The target was ribosome-binding factor A from Gammaproteobacteria.

Target sequence: MAREFSRTDRVAQQVHKEVASILQNEYKHRVGDMPLITVSDVDVSRDLAHAKIFVTIYNSTEEEGKVQIKQLAEYKKFIRSILAKRLRMRSVPDLHFFEDKSIIEGMRISNLVSQTIAKDESKRDQDDSQEQE

Starting minibinder sequence: EERLRRRIFDFLRENRDVFREDIRFRDLDVMEFQLLPDIRGFRVIVDGNRVLRLAVDRNANVFVKDRDGNLLGPFRDPDLFRIAFDQ

Modelled complex:
Amino acid sequence: MAREFSRTDRVAQQVHKEVASILQNEYKHRVGDMPLITVSDVDVSRDLAHAKIFVTIYNSTEEEGKVQIKQLAEYKKFIRSILAKRLRMRSVPDLHFFEDKSIIEGMRISNLVSQTIAKDESKRDQDDSQEQE
Amino acid sequence: EERLRRRIFDFLRENRDVFREDIRFRDLDVMEFQLLPDIRGFRVIVDGNRVLRLAVDRNANVFVKDRDGNLLGPFRDPDLFRIAFDQ
Repeated sequence: MAREFSRTDRVAQQVHKEVASILQNEYKHRVGDMPLITVSDVDVSRDLAHAKIFVTIYNSTEEEGKVQIKQLAEYKKFIRSILAKRLRMRSVPDLHFFEDKSIIEGMRISNLVSQTIAKDESKRDQDDSQEQE
Repeated sequence: EERLRRRIFDFLRENRDVFREDIRFRDLDVMEFQLLPDIRGFRVIVDGNRVLRLAVDRNANVFVKDRDGNLLGPFRDPDLFRIAFDQ
């Protein structure tokens, strides 16, 4: 079938949605005070045995991020057990947690560049009259 | 929803030189999620083997992470921003 790879992607989408909910509603209640953690991406192996869960951790230093990833790993069986109840799969993938800083870092860098350009343009009033298109 | 899916489709087509996507609107599936309070994320599945991850911030900057993990952007898209944050 031309769409056989779409099953792993559909499972990944399902896992993404459910793990995001579990982290916010179940994991947070279990571990207590913690930074905001969201799921930014899920990759599921072709045999559906493993899921890489990429998370973004809000307002964390690199060291704080490592602590949070370690804690997620300690709770992966707890998280997987809840996931198993929510998925309609005979076998639920094993979970592996990774921090993803790439989107946040890219946005931070882009915002800094845009802010600098806007500042320079406001200091050059005549440049506003030259903008076209 | 349909408006979001249409804008993401148009965004991908407007930038197809970068993404190399030959897509049809009917083959596009989009899941919205909140990445951070000020950032909306989208998981985009394109029939024919591609999954893309988009993120939109409040400055209307769009970043795209492809299947290989490459981060592309920024692309400025005020319309996608308005849809993502205004509902």

All structures and binding outcomes here were computed, not measured.

Step 1 made two swaps in the starting binder, M31->R and R53->Y. M31, on the first strand, had rested against the target's Q13, H16 and K17, while R53, on the third, had formed a salt bridge with target D41. The computed result was much weaker binding. The variant could not be placed reliably on the target. Arginine may have been repelled by target K17, and tyrosine could not keep the salt bridge, but neither swap could be blamed alone. The starting design remained the parent, the best design so far and the base for the next swap.

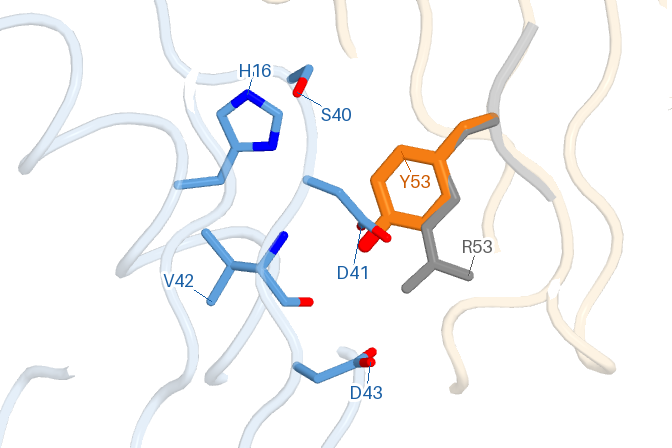
R53->Y, overlaid on the parent's pose near target S40, D41 and V42, with the old side chain in gray, the new one in orange and target residues in blue. Each close-up shows one of several predicted models, with close polar atoms joined by dashes; the text goes by what most predictions agree on, which may be fewer bonds.

Step 2 tried L35->I on the binder's first strand, where leucine had touched target S40 and made a backbone hydrogen bond to target T38. Binding held steady, per the model, and the parent was kept. Isoleucine preserved the hydrogen bond and leaned on target T56 instead, while binder I45 and L71 lost contact with target Q13 and I103, respectively. The changes may have roughly cancelled.

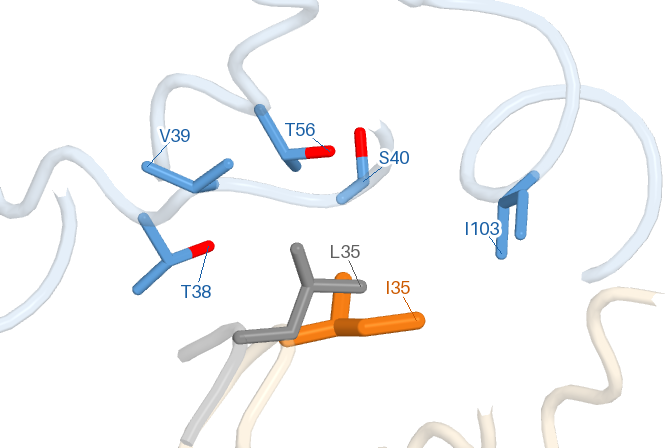
L35->I beside target T38, S40, T56 and I103.

Step 3 combined L35->N with G48->V. Binder L35 had met the target's strand at T38 and S40, and G48, in a loop, had only grazed target F5. The predicted verdict was a loss, so both swaps were dropped. No dependable arrangement of the complex emerged. Polar asparagine may have suited leucine's site poorly, or valine may have strained a loop that relied on glycine's flexibility.

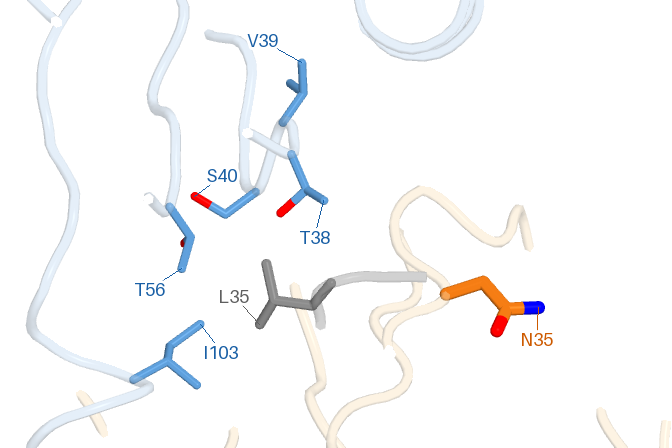
L35->N, overlaid on the parent's pose near target T38, S40 and T56.

Step 4 paired N49->V with K65->L. Binder N49 had lacked a steady partner, whereas K65, on the fourth strand, had made a salt bridge to target D100 and a hydrogen bond to target S102. This variant, it turned out, was expected to bind worse, and it was set aside. Its position on the target was uncertain. Leucine could make neither of lysine's polar interactions, a plausible cost, although valine may also have contributed.

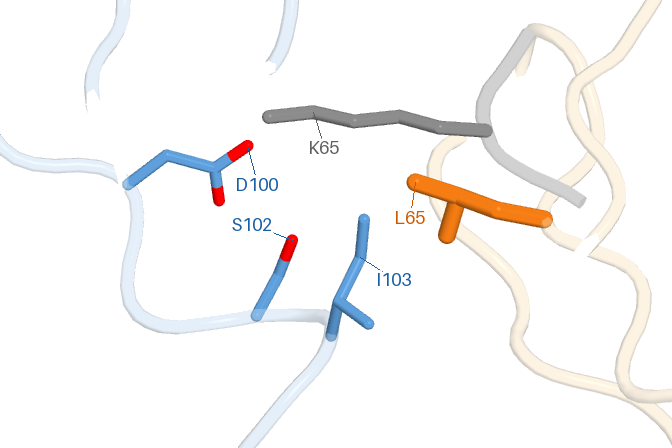
K65->L beside target D100, S102 and I103.

Step 5 introduced M31->F, where methionine had lain along the target's helix at Q13, H16 and K17. Predicted affinity showed no real departure from the parent, which stayed. Phenylalanine touched only H16 of that group, but binder D29 reached target R3 and binder R43 gained a hydrogen bond to target H16. These additions perhaps offset the ring's narrower contact.

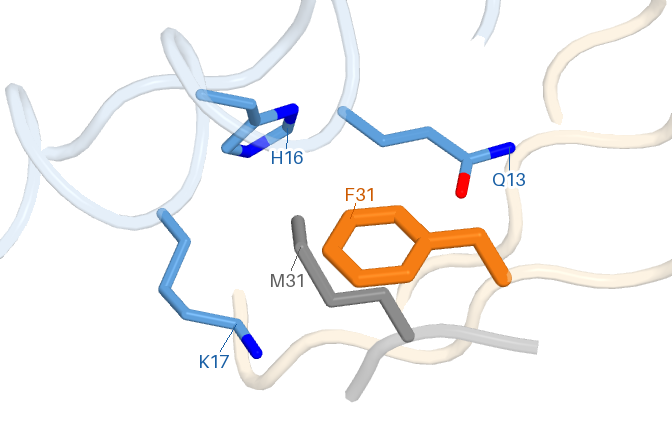
M31->F beside target Q13, H16 and K17.

Step 6 made the swaps D57->G and F63->R. Both binder residues had touched target M107, and F63 had also covered G106 and S110 on the same helix. Computed binding was essentially unaltered, and neither swap was kept. The binder shifted, leaving glycine without a steady contact and arginine against target G106. Binder N59 and N61 reached target S114 and S110, respectively, which possibly made up for losses that included binder K65's salt bridge.

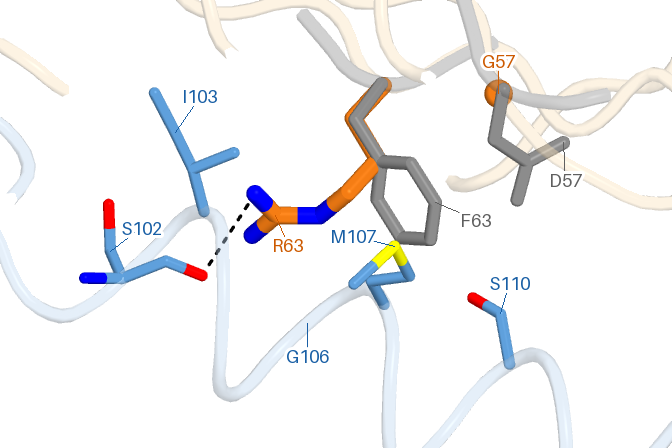
F63->R and D57->G near target G106, M107 and S110.

Step 7 tried F33->L with F63->L. Binder F33, on the first strand, had touched target H16 and S40, and F63 had touched target G106, M107 and S110. Modelled binding stayed level, so the parent stood. L33 kept only target H16, while L63 traded target S110 for I103. Contacts grew along that helix, but others went, including binder R43's hydrogen bond to the target's V42 backbone. A benefit in one region may have masked a cost in the other.

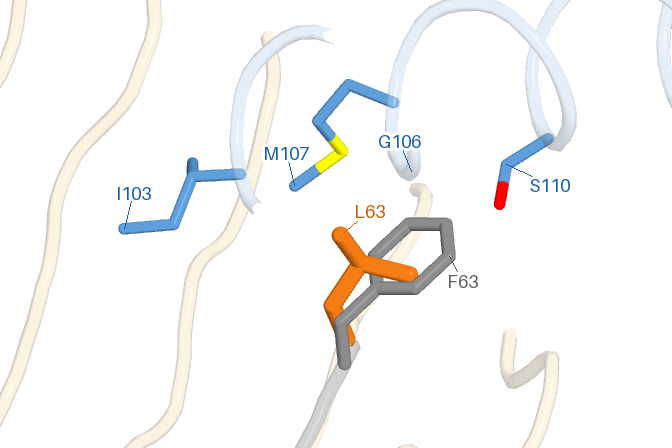
F63->L beside target I103, G106, M107 and S110.

Step 8 tested F63->I alone, replacing the ring that had lain over target G106, M107 and S110. The verdict was a predicted gain, and this variant became the parent. Isoleucine nestled against target I103, G106 and M107. Binder D57 and N61 gained hydrogen bonds to target N111, and N61 also touched target S110. A smaller hydrophobic side chain probably let its polar neighbors settle against the helix.

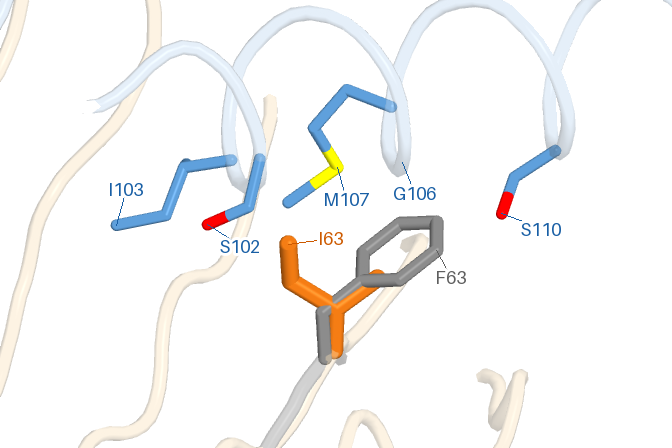
F63->I beside target I103, G106, M107 and S110.

Step 9 applied L35->I to the new parent, in which leucine had touched target S40 and I103 and bonded through its backbone to target T38. This time the variant was predicted to bind better, and I35 was carried forward. It kept the hydrogen bond and the I103 contact while exchanging target S40 for T56. The same swap had been neutral in step 2, so its value apparently depended on how the binder sat once I63 was present.

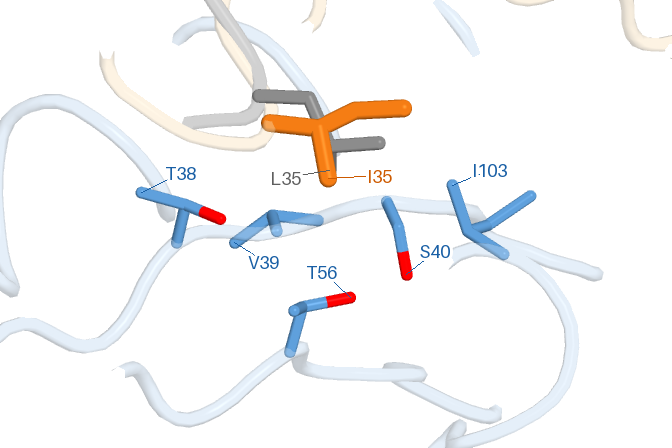
L35->I among target T38, S40, T56 and I103.

Step 10 combined F33->M with I45->N. Binder F33 had rested on target H16 and S40, and I45, on the second strand, on target D9 and Q13. Predicted affinity declined steeply from that of the parent, which was retained. Methionine kept only target H16, asparagine found no steady partner, and binder R67 lost a salt bridge to target D9. Thinner hydrophobic cover over this region was a likely cause, though the two swaps were not separated.

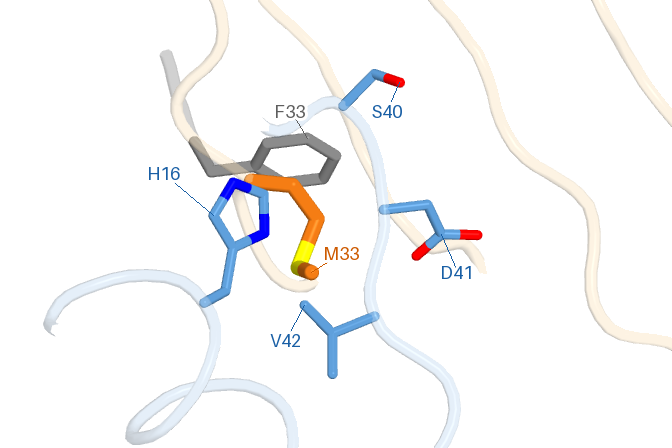
F33->M near target H16, S40 and D41, with the parent overlaid on the new pose.

Step 11 introduced V56->L on the binder's third strand, where valine had only brushed target M107. Binding was computed to be about the same, and the parent stayed. Leucine also merely brushed M107, and binder I45 lost contact with target Q13. The position seemed too peripheral for a slightly larger side chain to matter.

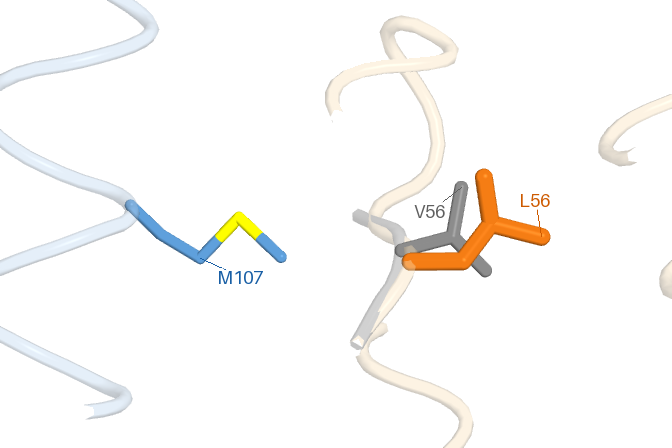
V56->L near target M107.

Step 12 tried I35->T, where isoleucine had touched target T56 and I103 and made the backbone bond to target T38. Binding dropped sharply, per the model, so I35 was kept. Threonine scarcely reached T38, and the losses spread to binder M31, I45 and R67. Threonine branches near the backbone just as isoleucine does, but it is smaller and polar, which suggested that this site needed hydrophobic bulk and that branching alone was not enough.

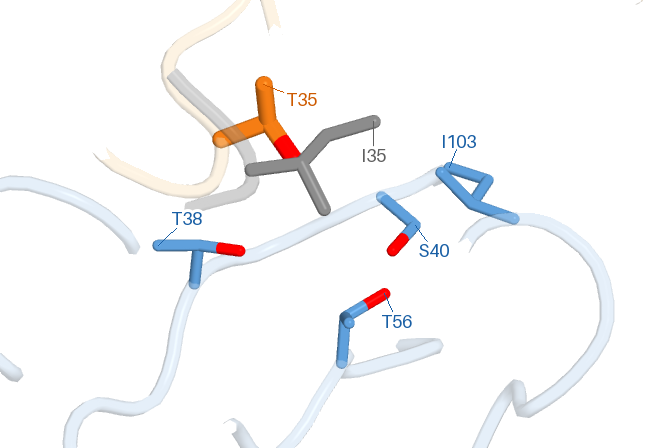
I35->T beside target T38, S40, T56 and I103.

Step 13 made the swap I63->L, where isoleucine had met target I103, G106 and M107. The computed verdict was neutral, and I63 stayed. Leucine touched the same residues, so either aliphatic shape appeared to fit. In hindsight, this hinted that F33->L had cancelled a benefit from L63 in step 7.

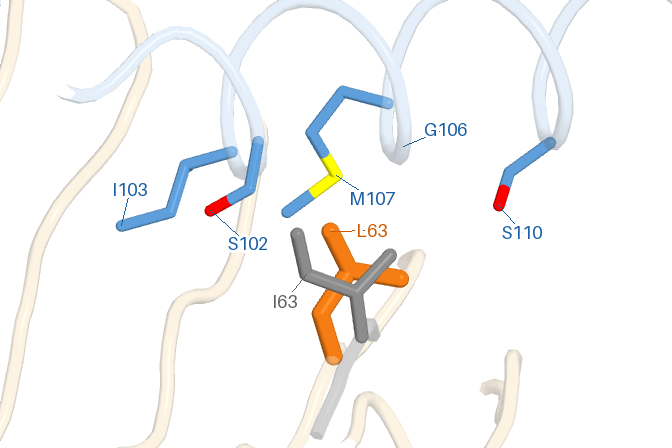
I63->L beside target I103, G106 and M107.

Step 14 paired D29->G with R43->Y. Binder D29 had only skimmed target Q13, while R43, on the second strand, had formed salt bridges with target D9 and D41 and a hydrogen bond to the target's V42 backbone. The upshot was better predicted binding, and both swaps entered the parent. Glycine made no steady contact. Tyrosine kept the V42 bond, lay against target H16, and hydrogen-bonded to both H16 and D41. Binder G48 and R50 gained backbone bonds to target Q13 and D9, respectively, although binder K65 and R67 lost their salt bridges. A ring tipped with a hydroxyl probably suited this site by offering packing and polar bonding together.

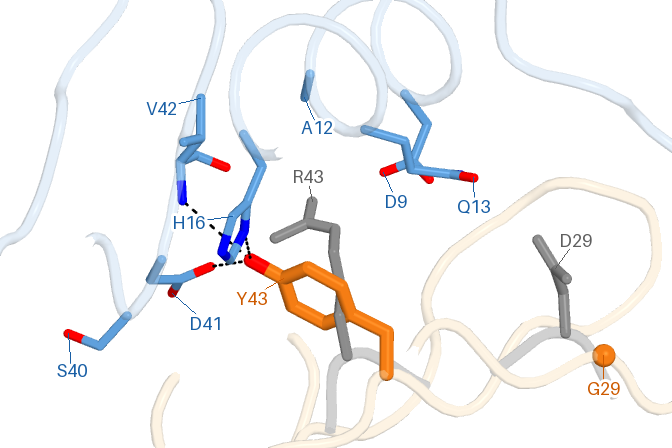
R43->Y and D29->G with target D9, Q13, H16, D41 and V42.

Step 15 introduced L36->I on the binder's first strand, where leucine had sat against target T56, Y58 and I104. Expected affinity fell far below the parent's, and the swap was discarded. The modelled complex was too uncertain to show new contacts. Moving the branch closer to the backbone may have spoiled the fit to this patch, even with size and hydrophobicity preserved.

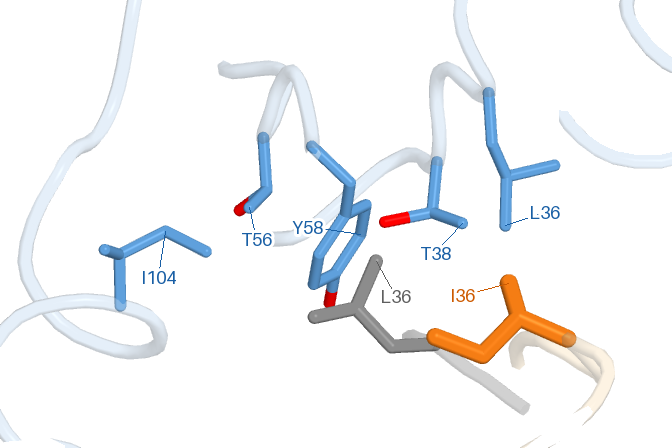
Binder L36->I beside the target's L36, T56, Y58 and I104.

Step 16 combined V56->Y with D57->I. Binder V56 had grazed target M107, while D57 had pressed against it and hydrogen-bonded to target N111. Computed binding was far weaker, leaving the parent in place. Tyrosine had no steady partner, and isoleucine touched target G106 and M107. The binder shifted, costing I35 its backbone bond to target T38 and pulling M31 off target H16 and K17. The added bulk or the lost polar bond may have disturbed the binder's seating.

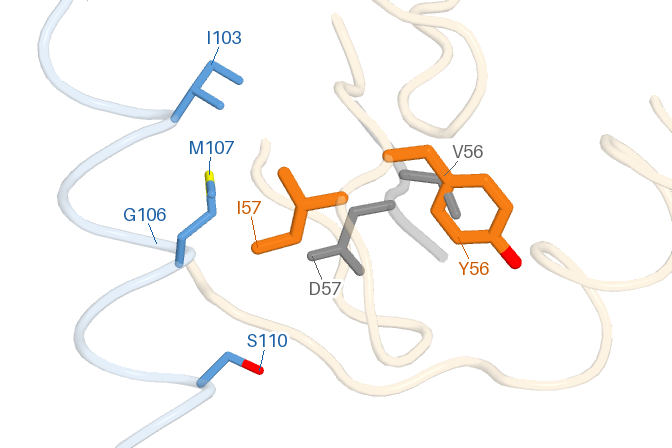
D57->I and V56->Y near target G106, M107 and S110, with the parent overlaid on the new pose.

Step 17 tried Y43->R, restoring arginine where tyrosine had engaged target H16, D41 and V42. Binding fell steeply in the model, so Y43 stayed. The variant had no trustworthy placement. Because binder G29 was still present, this reversal isolated position 43 and suggested that the gain in step 14 had depended on tyrosine, with the glycine insufficient by itself.

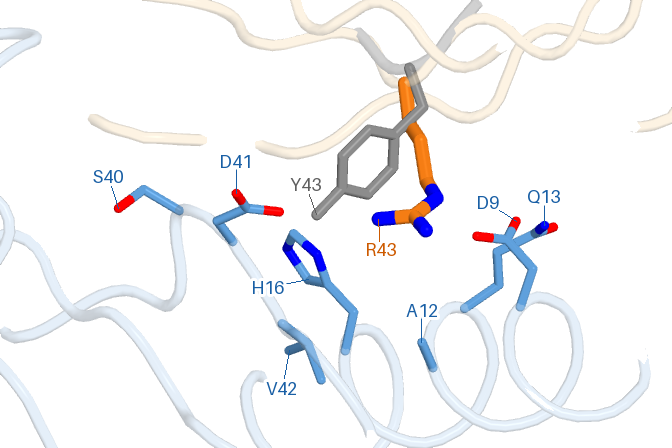
Y43->R, overlaid on the parent's pose near target D9, H16, D41 and V42.

Step 18 made the swaps N49->Y and R53->L on the binder's third strand. N49 had hydrogen-bonded to the target's S6 backbone. R53 had formed salt bridges with target D41 and D100, bonded to the target's S40 backbone and touched target I103. The predicted verdict was a heavy loss, and the parent was unchanged. No clear binding geometry emerged. As in step 1, removing a positive charge beside acidic target residues was a plausible cause, but both times another swap had come along.

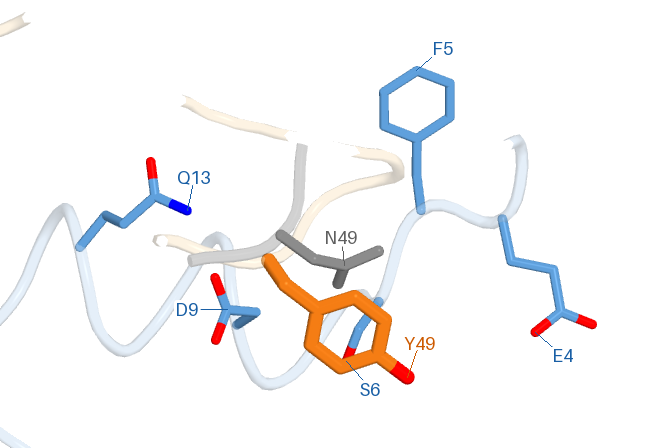
N49->Y, overlaid on the parent's pose near target F5, S6 and D9.

Step 19 tested N49->T, replacing the asparagine that had bonded to the target's S6 backbone. In short, the variant was expected to bind about the same, and it was not adopted. Threonine gave up that bond and touched target D9 instead, apparently an even trade.

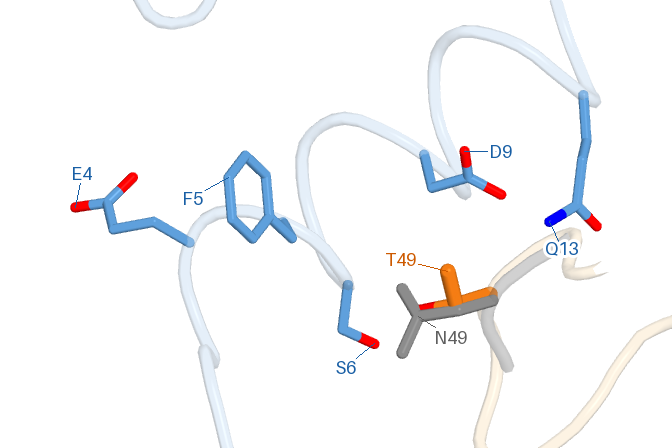
N49->T beside target F5, S6, D9 and Q13.

The best design overall was the parent from step 14, carrying D29->G, L35->I, R43->Y and F63->I. It was predicted to bind far better than the start, with a confidently modelled interface.

Final sequence: EERLRRRIFDFLRENRDVFREDIRFRDLGVMEFQILPDIRGFYVIVDGNRVLRLAVDRNANVIVKDRDGNLLGPFRDPDLFRIAFDQ

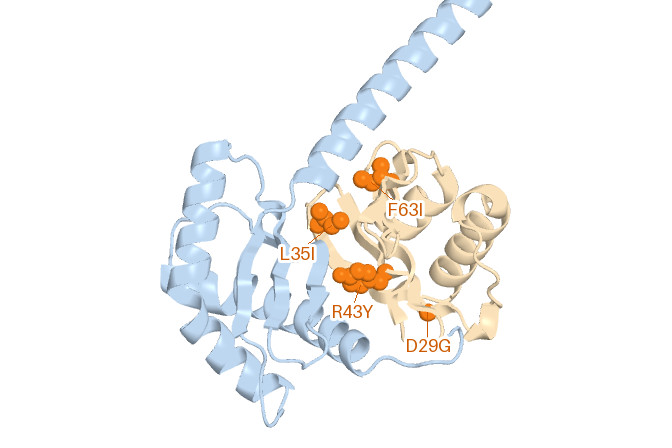
The whole final complex, with the target in pale blue, the binder in pale orange and the side chains that differ from the start as orange spheres.

The predictions favored a binder whose first strand made a backbone bond to target T38 and offered well-fitted hydrophobic side chains: isoleucine at 35 against target T56 and I103, and leucine at 36 against target T56, Y58 and I104. They favored tyrosine at binder position 43, linking target H16, D41 and V42, and isoleucine or leucine at 63 against target I103, G106 and M107, with binder D57, N59 and N61 bonding to target N111. Less directly, since the evidence came from paired swaps, they supported keeping binder R53 by target D41 and D100, and hydrophobic F33 and I45 by target H16 and Q13.

The models tolerated M31->F, N49->T and V56->L without benefit. The clearest things to avoid were a small polar residue at binder position 35, isoleucine at 36 and a return to arginine at 43, along with the pairing of tyrosine at 56 and isoleucine at 57. Even leucine and isoleucine had to be chosen site by site, since the predictions came to prefer isoleucine at 35, strongly preferred leucine at 36 and accepted either at 63.